# Fitting an antibody to a bAvd-like protein

The surface this antibody covers is made of short stretches of helix and the loops beside them, where arginines and lysines lie among prolines and aromatic rings. It belongs to a bAvd-like domain-containing protein from the unclassified Parcubacteria group, and the sequence used here may be just one domain of that protein. All structures and binding outcomes below are computed predictions, and none has been measured.

The target sequence: MLDYADLVIFQKTYDLTLRMYPVISRFPKNQRYVLGQRIENILVSMILDIVEINKERGRDRSIKMKVLSDNLDDLKVLVRLAKDLRFISIKKYAIFIEKISEIGKLLGGWQKTLI

The starting antibody Fv: VH: QVQLVESGPGLVQPSQSLSITCTVSGFSLTDHRVHWVRQSPGKGLEWLGVIFDNGQADYNAAFISRLSITKDNSKSQVFFKMNSLQPNDTAVYYCDRDDDEDDVMLYWGQGTLVTVSA VL: DVLMTQSPLSLPVSLGDQASISCRSSQTSLPTEPDDFLEWYLQKPGQSPKLLIYKASNRAYGVPDRFSGSGSGTDFTLKISRVEAEDLGVYYCFQSFRGTNTFGGGTKLEIK

Predicted structure:
Amino acid sequence: MLDYADLVIFQKTYDLTLRMYPVISRFPKNQRYVLGQRIENILVSMILDIVEINKERGRDRSIKMKVLSDNLDDLKVLVRLAKDLRFISIKKYAIFIEKISEIGKLLGGWQKTLI
Amino acid sequence: QVQLVESGPGLVQPSQSLSITCTVSGFSLTDHRVHWVRQSPGKGLEWLGVIFDNGQADYNAAFISRLSITKDNSKSQVFFKMNSLQPNDTAVYYCDRDDDEDDVMLYWGQGTLVTVSA
Amino acid sequence: DVLMTQSPLSLPVSLGDQASISCRSSQTSLPTEPDDFLEWYLQKPGQSPKLLIYKASNRAYGVPDRFSGSGSGTDFTLKISRVEAEDLGVYYCFQSFRGTNTFGGGTKLEIK
Repeated sequence: MLDYADLVIFQKTYDLTLRMYPVISRFPKNQRYVLGQRIENILVSMILDIVEINKERGRDRSIKMKVLSDNLDDLKVLVRLAKDLRFISIKKYAIFIEKISEIGKLLGGWQKTLI
Repeated sequence: QVQLVESGPGLVQPSQSLSITCTVSGFSLTDHRVHWVRQSPGKGLEWLGVIFDNGQADYNAAFISRLSITKDNSKSQVFFKMNSLQPNDTAVYYCDRDDDEDDVMLYWGQGTLVTVSA
Repeated sequence: DVLMTQSPLSLPVSLGDQASISCRSSQTSLPTEPDDFLEWYLQKPGQSPKLLIYKASNRAYGVPDRFSGSGSGTDFTLKISRVEAEDLGVYYCFQSFRGTNTFGGGTKLEIK
């Protein structure tokens, strides 16, 4: 079993979090405590879920992978909302969505290797 | 070419209001944030506030009770209004634009001197 | 409320000397590294401020490599390896973490 730090999906999710935290820190003040905090919570949850999935087997692992997939979907929606409200630029939106999609592809591949 | 130009009154009487217009060119106010900074002999540089792409503004807590920042996107203008000026508000006032990626103050106007008579 | 304390207030140098300017933030222990929000600005006489360093250590476009920024947490340093005449002016650190948006008091770099 690989350590979680060796997993590509962990590295990509951690890097996305490092990239997004400074951007969220610069949202308008009121939105940092609503939209910003929600995005931050999802990012941290995804990091922790990957760590737990790496430890788990069987049904518990499949359940946590579903949770991670749902969090990725939620993150896509909230990042689009941040772009539509003009808290992030169209350029930053495109970068973040590409990275989120990459993580989704890695999750799909990871699920297949556990059959 | 990105450019910002401040236009202010020069001299203001104590307790009166200051209005400064920042006229921008080379970019759209719908795509960038504009910050306000002043430089005074006693305190050096002070950050005063920012107006975001969508028209929301955040202010330095020390100024929030007397400062208003607004804009007109179609005129490419940002408006700075500060009430109840005192002699220690004498400063050079700058508007500046963010860097797209990191929200650092990259493009600065030349500044406008505002003197509050004693 | 965040205080950004710079030292020294005035730094007299000879051309060719190394210069070192310190900046300390009163803000402590944060979940993310505050160095992503630490910047250095130079204001030359009669000019607007100009960005030198962002994210504590990244040089802005066109800034010579004799300028280097370092530090993390609450303590940051700007170094100039060989001072040139064009480097004279007032240096300000700036922190914007979570909208704190605070300049240091400035350090005047001047000829002895």

Antibody residues are marked VH or VL and numbered sequentially along each chain, while unmarked residues belong to the target. Each variant is made from the reference, the best design so far, and compared with it.

## VH D53A, VL E33L and VL R98K

What happens when two acids become nonpolar and an arginine becomes lysine? VH D53 packs against R86, VL E33 has no steady contact, and VL R98 only grazes S25, R32 and E40.

The variant ranks higher and becomes the reference. VL L33 packs on Y21, and VL K98 rests against S25 with a backbone-to-backbone hydrogen bond, while VH A53 hardly reaches R86. Leucine suits an aromatic neighbor, so the new VL contacts may explain the gain, though no mutation is tested alone.

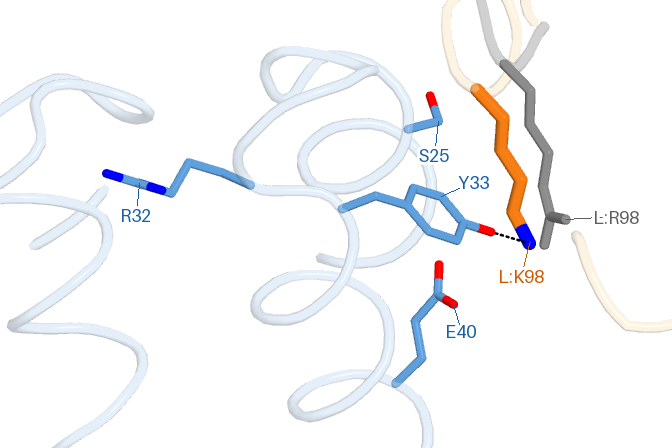
VL R98K near S25, R32, Y33 and E40, with the old side chain gray, the new one orange and target residues blue. Only one of the repeated predictions is pictured each time, with dashes for its possible hydrogen bonds; a bond that most other predictions lack is treated as absent in the text.

## VH F52G and N54Q

Can CDR-H2 trade a ring for glycine and take a longer amide? VH F52 packs on F27 and P28, and VH N54 hydrogen bonds to the backbone of L85.

This pair ranks far lower, and the complex cannot be modelled with confidence. Glycine leaves nothing to cover the nonpolar F27 and P28, and glutamine may overshoot L85. Either could be responsible.

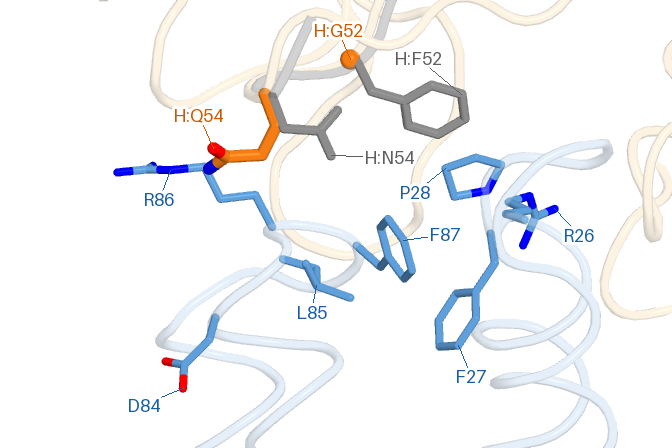
VH F52G and N54Q overlaid on the reference pose, near F27, P28, L85 and their neighbors.

## VH A53L

What does a larger side chain do at VH 53? The alanine there makes only faint contact with R86.

The ranking is about the same, so alanine stays. Leucine packs on R86 and S89, but VH R33 loses its hydrogen bond to the F87 backbone and sits close to R26, another positive charge. These effects may cancel.

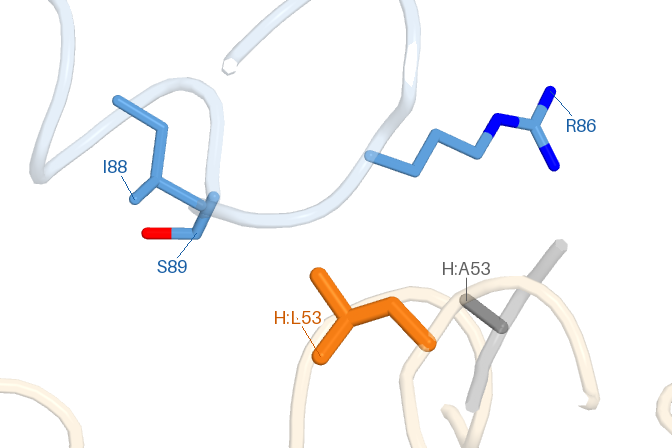
VH A53L beside R86, I88 and S89.

## VH T30W, F52I and D103W

How does the interface respond to two tryptophans and an isoleucine? VH T30 starts out with a backbone hydrogen bond to R86, VH F52 lies on F27 and P28, and VH D103 packs on R26 and forms a salt bridge with K92.

The design falls far lower in rank, with no reliable binding pose. This is the second such result without VH F52, which suggests that its flat ring matters, although the bulky tryptophans could also crowd the interface.

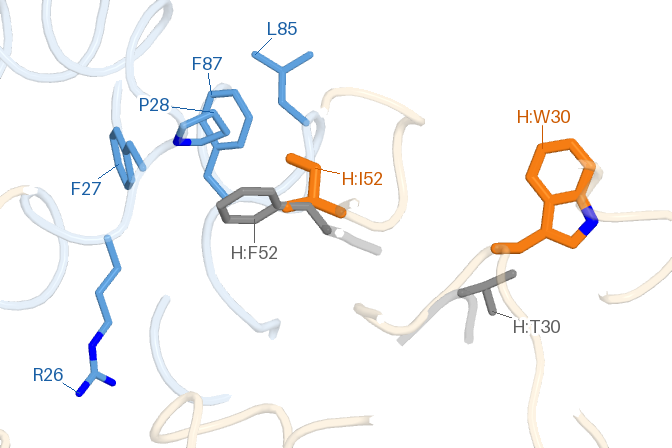
VH F52I and T30W, shown with R26, F27, P28, L85 and F87.

## VH D98T, VH D103F and VL T100S

What if VH 103 takes phenylalanine, alongside two smaller mutations? VH D103 contacts R26 and K92, whereas VH D98 and VL T100 have no lasting contact with the target.

Together they rank higher, and all three carry forward. VH F103 packs on R26. VH E101 takes over the salt bridge to K92, while VH D100 loses its backbone hydrogen bond to that lysine. An aromatic ring is a good partner for arginine, which may be the benefit. VH T98 and VL S100 still make no steady contact, but could help by shaping their loops.

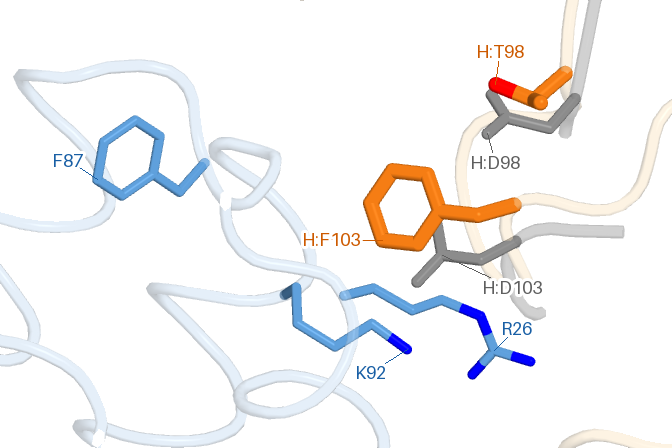
VH D103F and D98T, with R26, F87 and K92.

## VH N54T, VH Q56M and VL F97S

What follows from replacing two amides and a VL ring? In this reference, VH N54 brushes L85 and F87, VH Q56 packs on P28 and hydrogen bonds to Q31, and VL F97 packs on Y21.

The result ranks far lower. VH T54 remains marginal, VH M56 packs on P28, N30 and Q31 without the hydrogen bond, and VL S97 merely grazes S25. Elsewhere, VH D102 gains a salt bridge to K92 and VH F103 reaches F87 and I88. However, the VH E101 bridge to K92 goes, as do the contacts of VL D36 with P22 and VL K98 with the S25 hydrogen bond. The new contacts apparently cannot offset these losses.

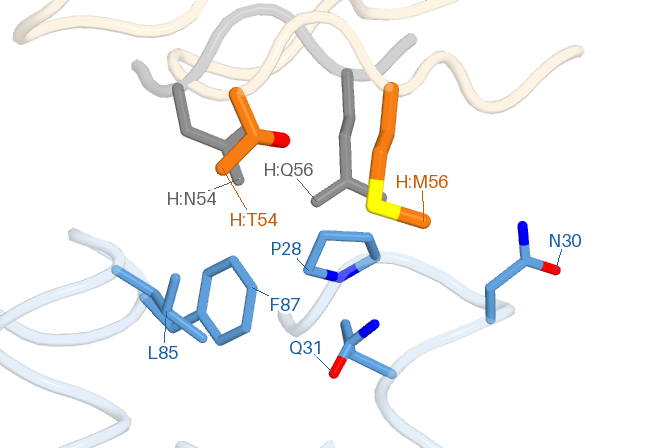
VH Q56M and N54T among P28, N30, Q31, L85 and F87.

## VH Q56L

What does leucine alone do at VH 56? The glutamine there both packs on P28 and hydrogen bonds to Q31.

Leucine ranks lower. It keeps the P28 contact but has no polar tip to offer Q31. Since nothing else is mutated, this is good evidence that the amide contributes to predicted binding.

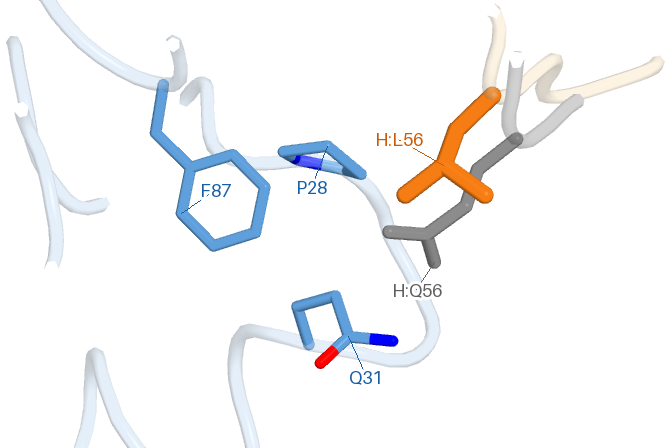
VH Q56L next to P28, Q31 and F87.

## VH Q56I, VL L30K and VL K98H

How does isoleucine fare there, together with two VL mutations? VH Q56 engages P28 and Q31, VL L30 has no steady contact, and VL K98 makes backbone hydrogen bonds with S25 and R32.

This combination ranks far lower. VH I56 packs on P28 and F87 but gives up the Q31 bond. VL K30 finds no partner, and VL H98 keeps only the bond to R32. VL D36 also comes off P22, and VL F37 off S25. A looser VL contact probably adds to the cost of losing the glutamine.

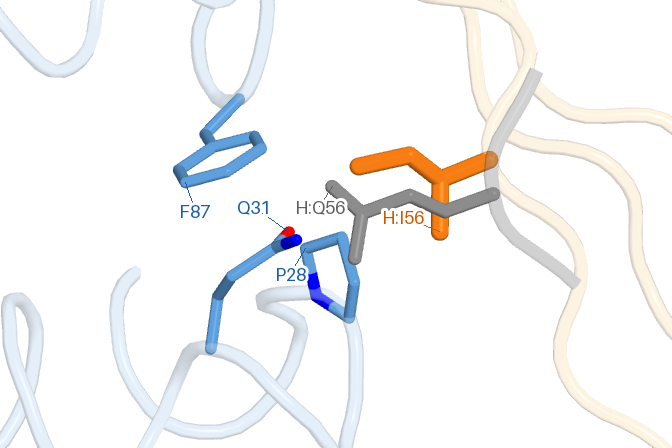
VH Q56I with P28, Q31 and F87.

## VH D100K

What comes of reversing a charge in CDR-H3? VH D100 lies just within reach of S89.

Lysine ranks higher and joins the reference. It packs on S89, while VH E101 now hydrogen bonds to S89 and packs on K91, giving up both its hydrogen bond and its salt bridge to K92. Charge attraction is an unlikely reason on so basic a surface. The longer side chain may instead help this acidic loop settle against S89.

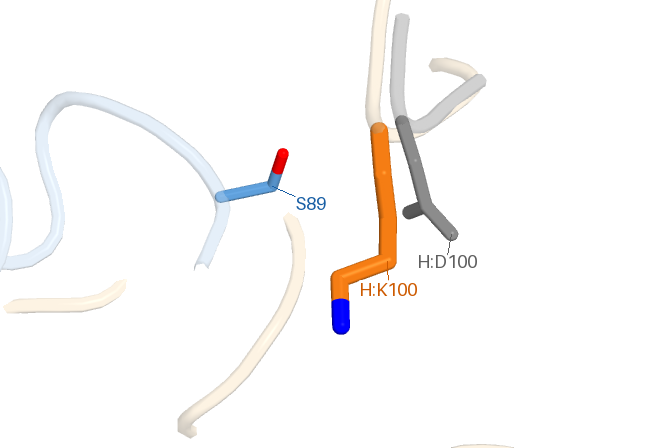
VH D100K beside S89.

## VH E101S, VL E39Y and VL F97H

Can the neighboring glutamate be shortened while two VL residues change? VH E101 contacts S89 and K91. VL E39 now only skims R26, and VL F97 skims S25.

The variant ranks far lower, and its placement on the target is uncertain. Serine may be too short to do the glutamate's job, or tyrosine may crowd R26. Two acids also disappear opposite a positive surface, so the cause cannot be singled out.

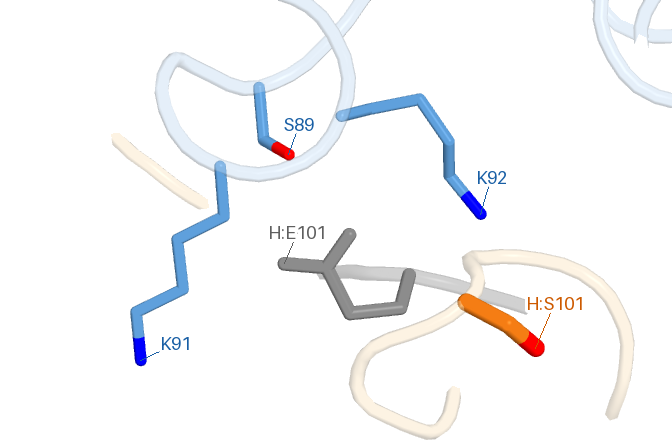
VH E101S near S89, K91 and K92.

## VL F37G, K98R and G99V

What happens when bulk moves from CDR-L1 to CDR-L3? VL F37 packs across P22, S25 and R26, VL K98 has backbone hydrogen bonds with S25 and R32, and VL G99 lightly touches those same two residues.

These mutations rank lower. VL G37 retains only a trace of contact with R26. VL R98 forms a salt bridge with E40 in place of the backbone bonds, VL V99 grazes K29, R32 and Y33, and VL L33 picks up L18. Losing the ring's broad coverage plausibly outweighs the new bridge.

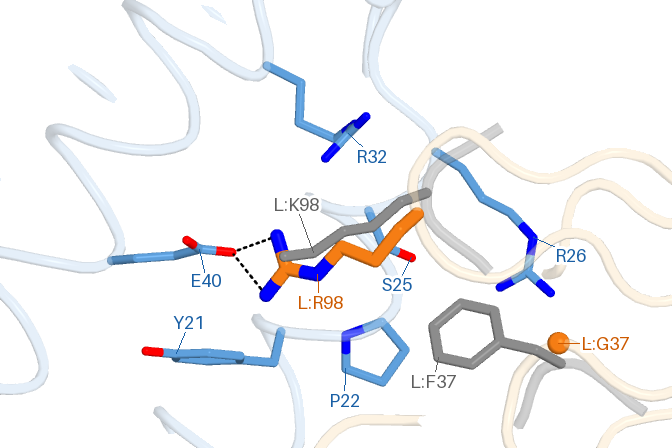
VL K98R and F37G, with Y21, P22, S25, R26, R32 and E40.

## VH D102Q, VL D36T and VL S96G

How do three mutations around R26 play out? VH D102 is barely in contact with it, VL D36 has a backbone hydrogen bond to it and packs on P22, and VL S96 also hydrogen bonds to it.

The ranking is far lower, and no trustworthy pose emerges. Removing two negative charges and a hydroxyl probably leaves this arginine poorly accommodated, although the share of each mutation is unknown.

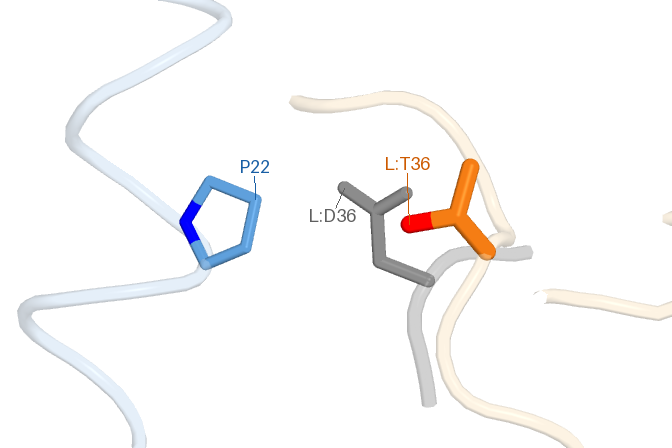
VL D36T overlaid on the reference pose, beside P22.

## VH L106D and VL P31G

What about two positions off the contact surface? Neither VH L106 nor VL P31 touches the target steadily.

The pair ranks higher and becomes the reference. The new residues make no steady contact either, and VH K100 stops packing on S89, so contacts do not explain the gain. Added negative charge or a more flexible CDR-L1 might contribute.

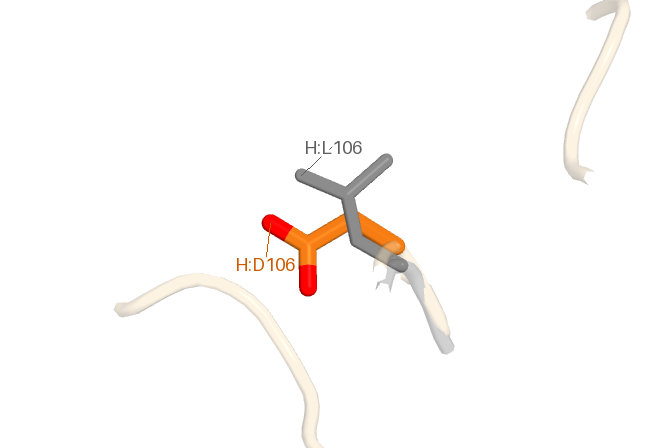
VH L106D, with no target residue close enough to be drawn.

## VL F37L and K98G

Can leucine stand in for the CDR-L1 ring while VL 98 loses its side chain? VL F37 now spans Y21, P22, S25 and R26, and VL K98 only brushes Y21, S25 and R32.

This variant ranks lower. VL L37 keeps P22 and R26 but misses Y21 and S25, and VL F97 also loses its packing on Y21. VL G98 makes a backbone hydrogen bond with R32. Reduced coverage of the helix is the likely cost, though both variants that replace VL F37 also mutate VL K98.

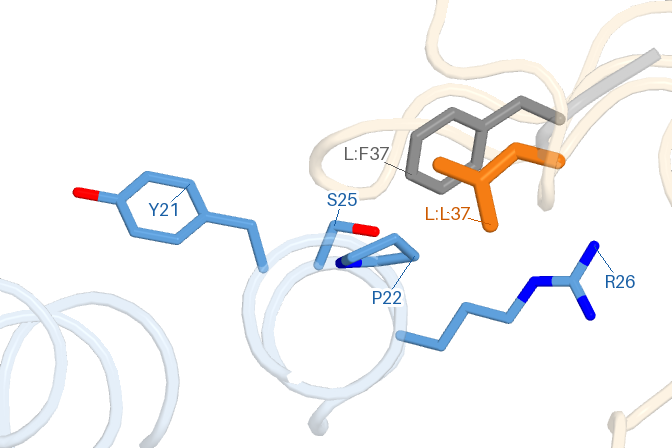
VL F37L with Y21, P22, S25 and R26.

## The resulting design

The best design is the reference made by adding VH L106D and VL P31G. It also carries VH D53A, D98T, D100K and D103F, and VL E33L, R98K and T100S. It ranks far higher than the start, with a confidently predicted interface.

Its sequence: VH: QVQLVESGPGLVQPSQSLSITCTVSGFSLTDHRVHWVRQSPGKGLEWLGVIFANGQADYNAAFISRLSITKDNSKSQVFFKMNSLQPNDTAVYYCDRTDKEDFVMDYWGQGTLVTVSA VL: DVLMTQSPLSLPVSLGDQASISCRSSQTSLGTLPDDFLEWYLQKPGQSPKLLIYKASNRAYGVPDRFSGSGSGTDFTLKISRVEAEDLGVYYCFQSFKGSNTFGGGTKLEIK

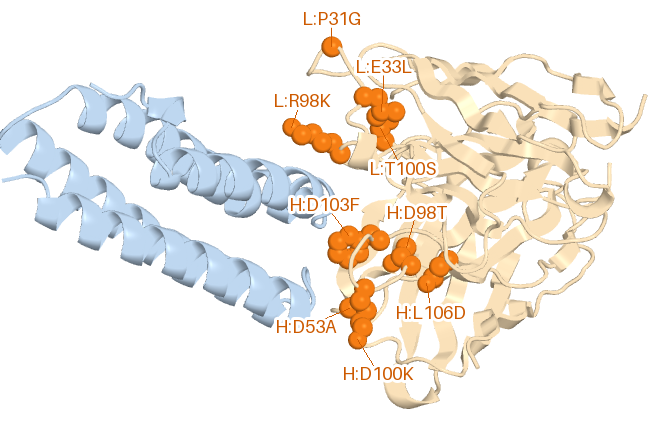
The final complex, with the target pale blue, the antibody pale orange and side chains that differ from the start as orange spheres.

## What does this target want from a binder?

The predictions favor aromatic rings over the target's exposed helix and the loop that follows it. VL F37 covers Y21, P22, S25 and R26, with VL L30 and VL F97 also on Y21, while VH F52 covers F27 and P28. R26 is the hub, packed by VH F103 and hydrogen bonded by VL S96, through a backbone bond with VL D36, and at its own backbone by VH R33.

Around these, the models favor polar side chains of suitable reach. The clearest case is the amide of VH Q56 for Q31. VH E101 serves S89 and K91, while VH R33, VH N54 and VH D58 bond to the backbones of F87, L85 and K29, respectively.

The predictions argue against making VH 56 nonpolar. With less certainty, because the mutations come in groups, they also argue against shrinking VH F52 or VL F37, or stripping polar partners from around R26. Extra packing at VH 53 brings no predicted gain, and a new salt bridge does not guarantee one. Nor is every acid needed opposite this basic surface, since lysine is preferred at VH 100.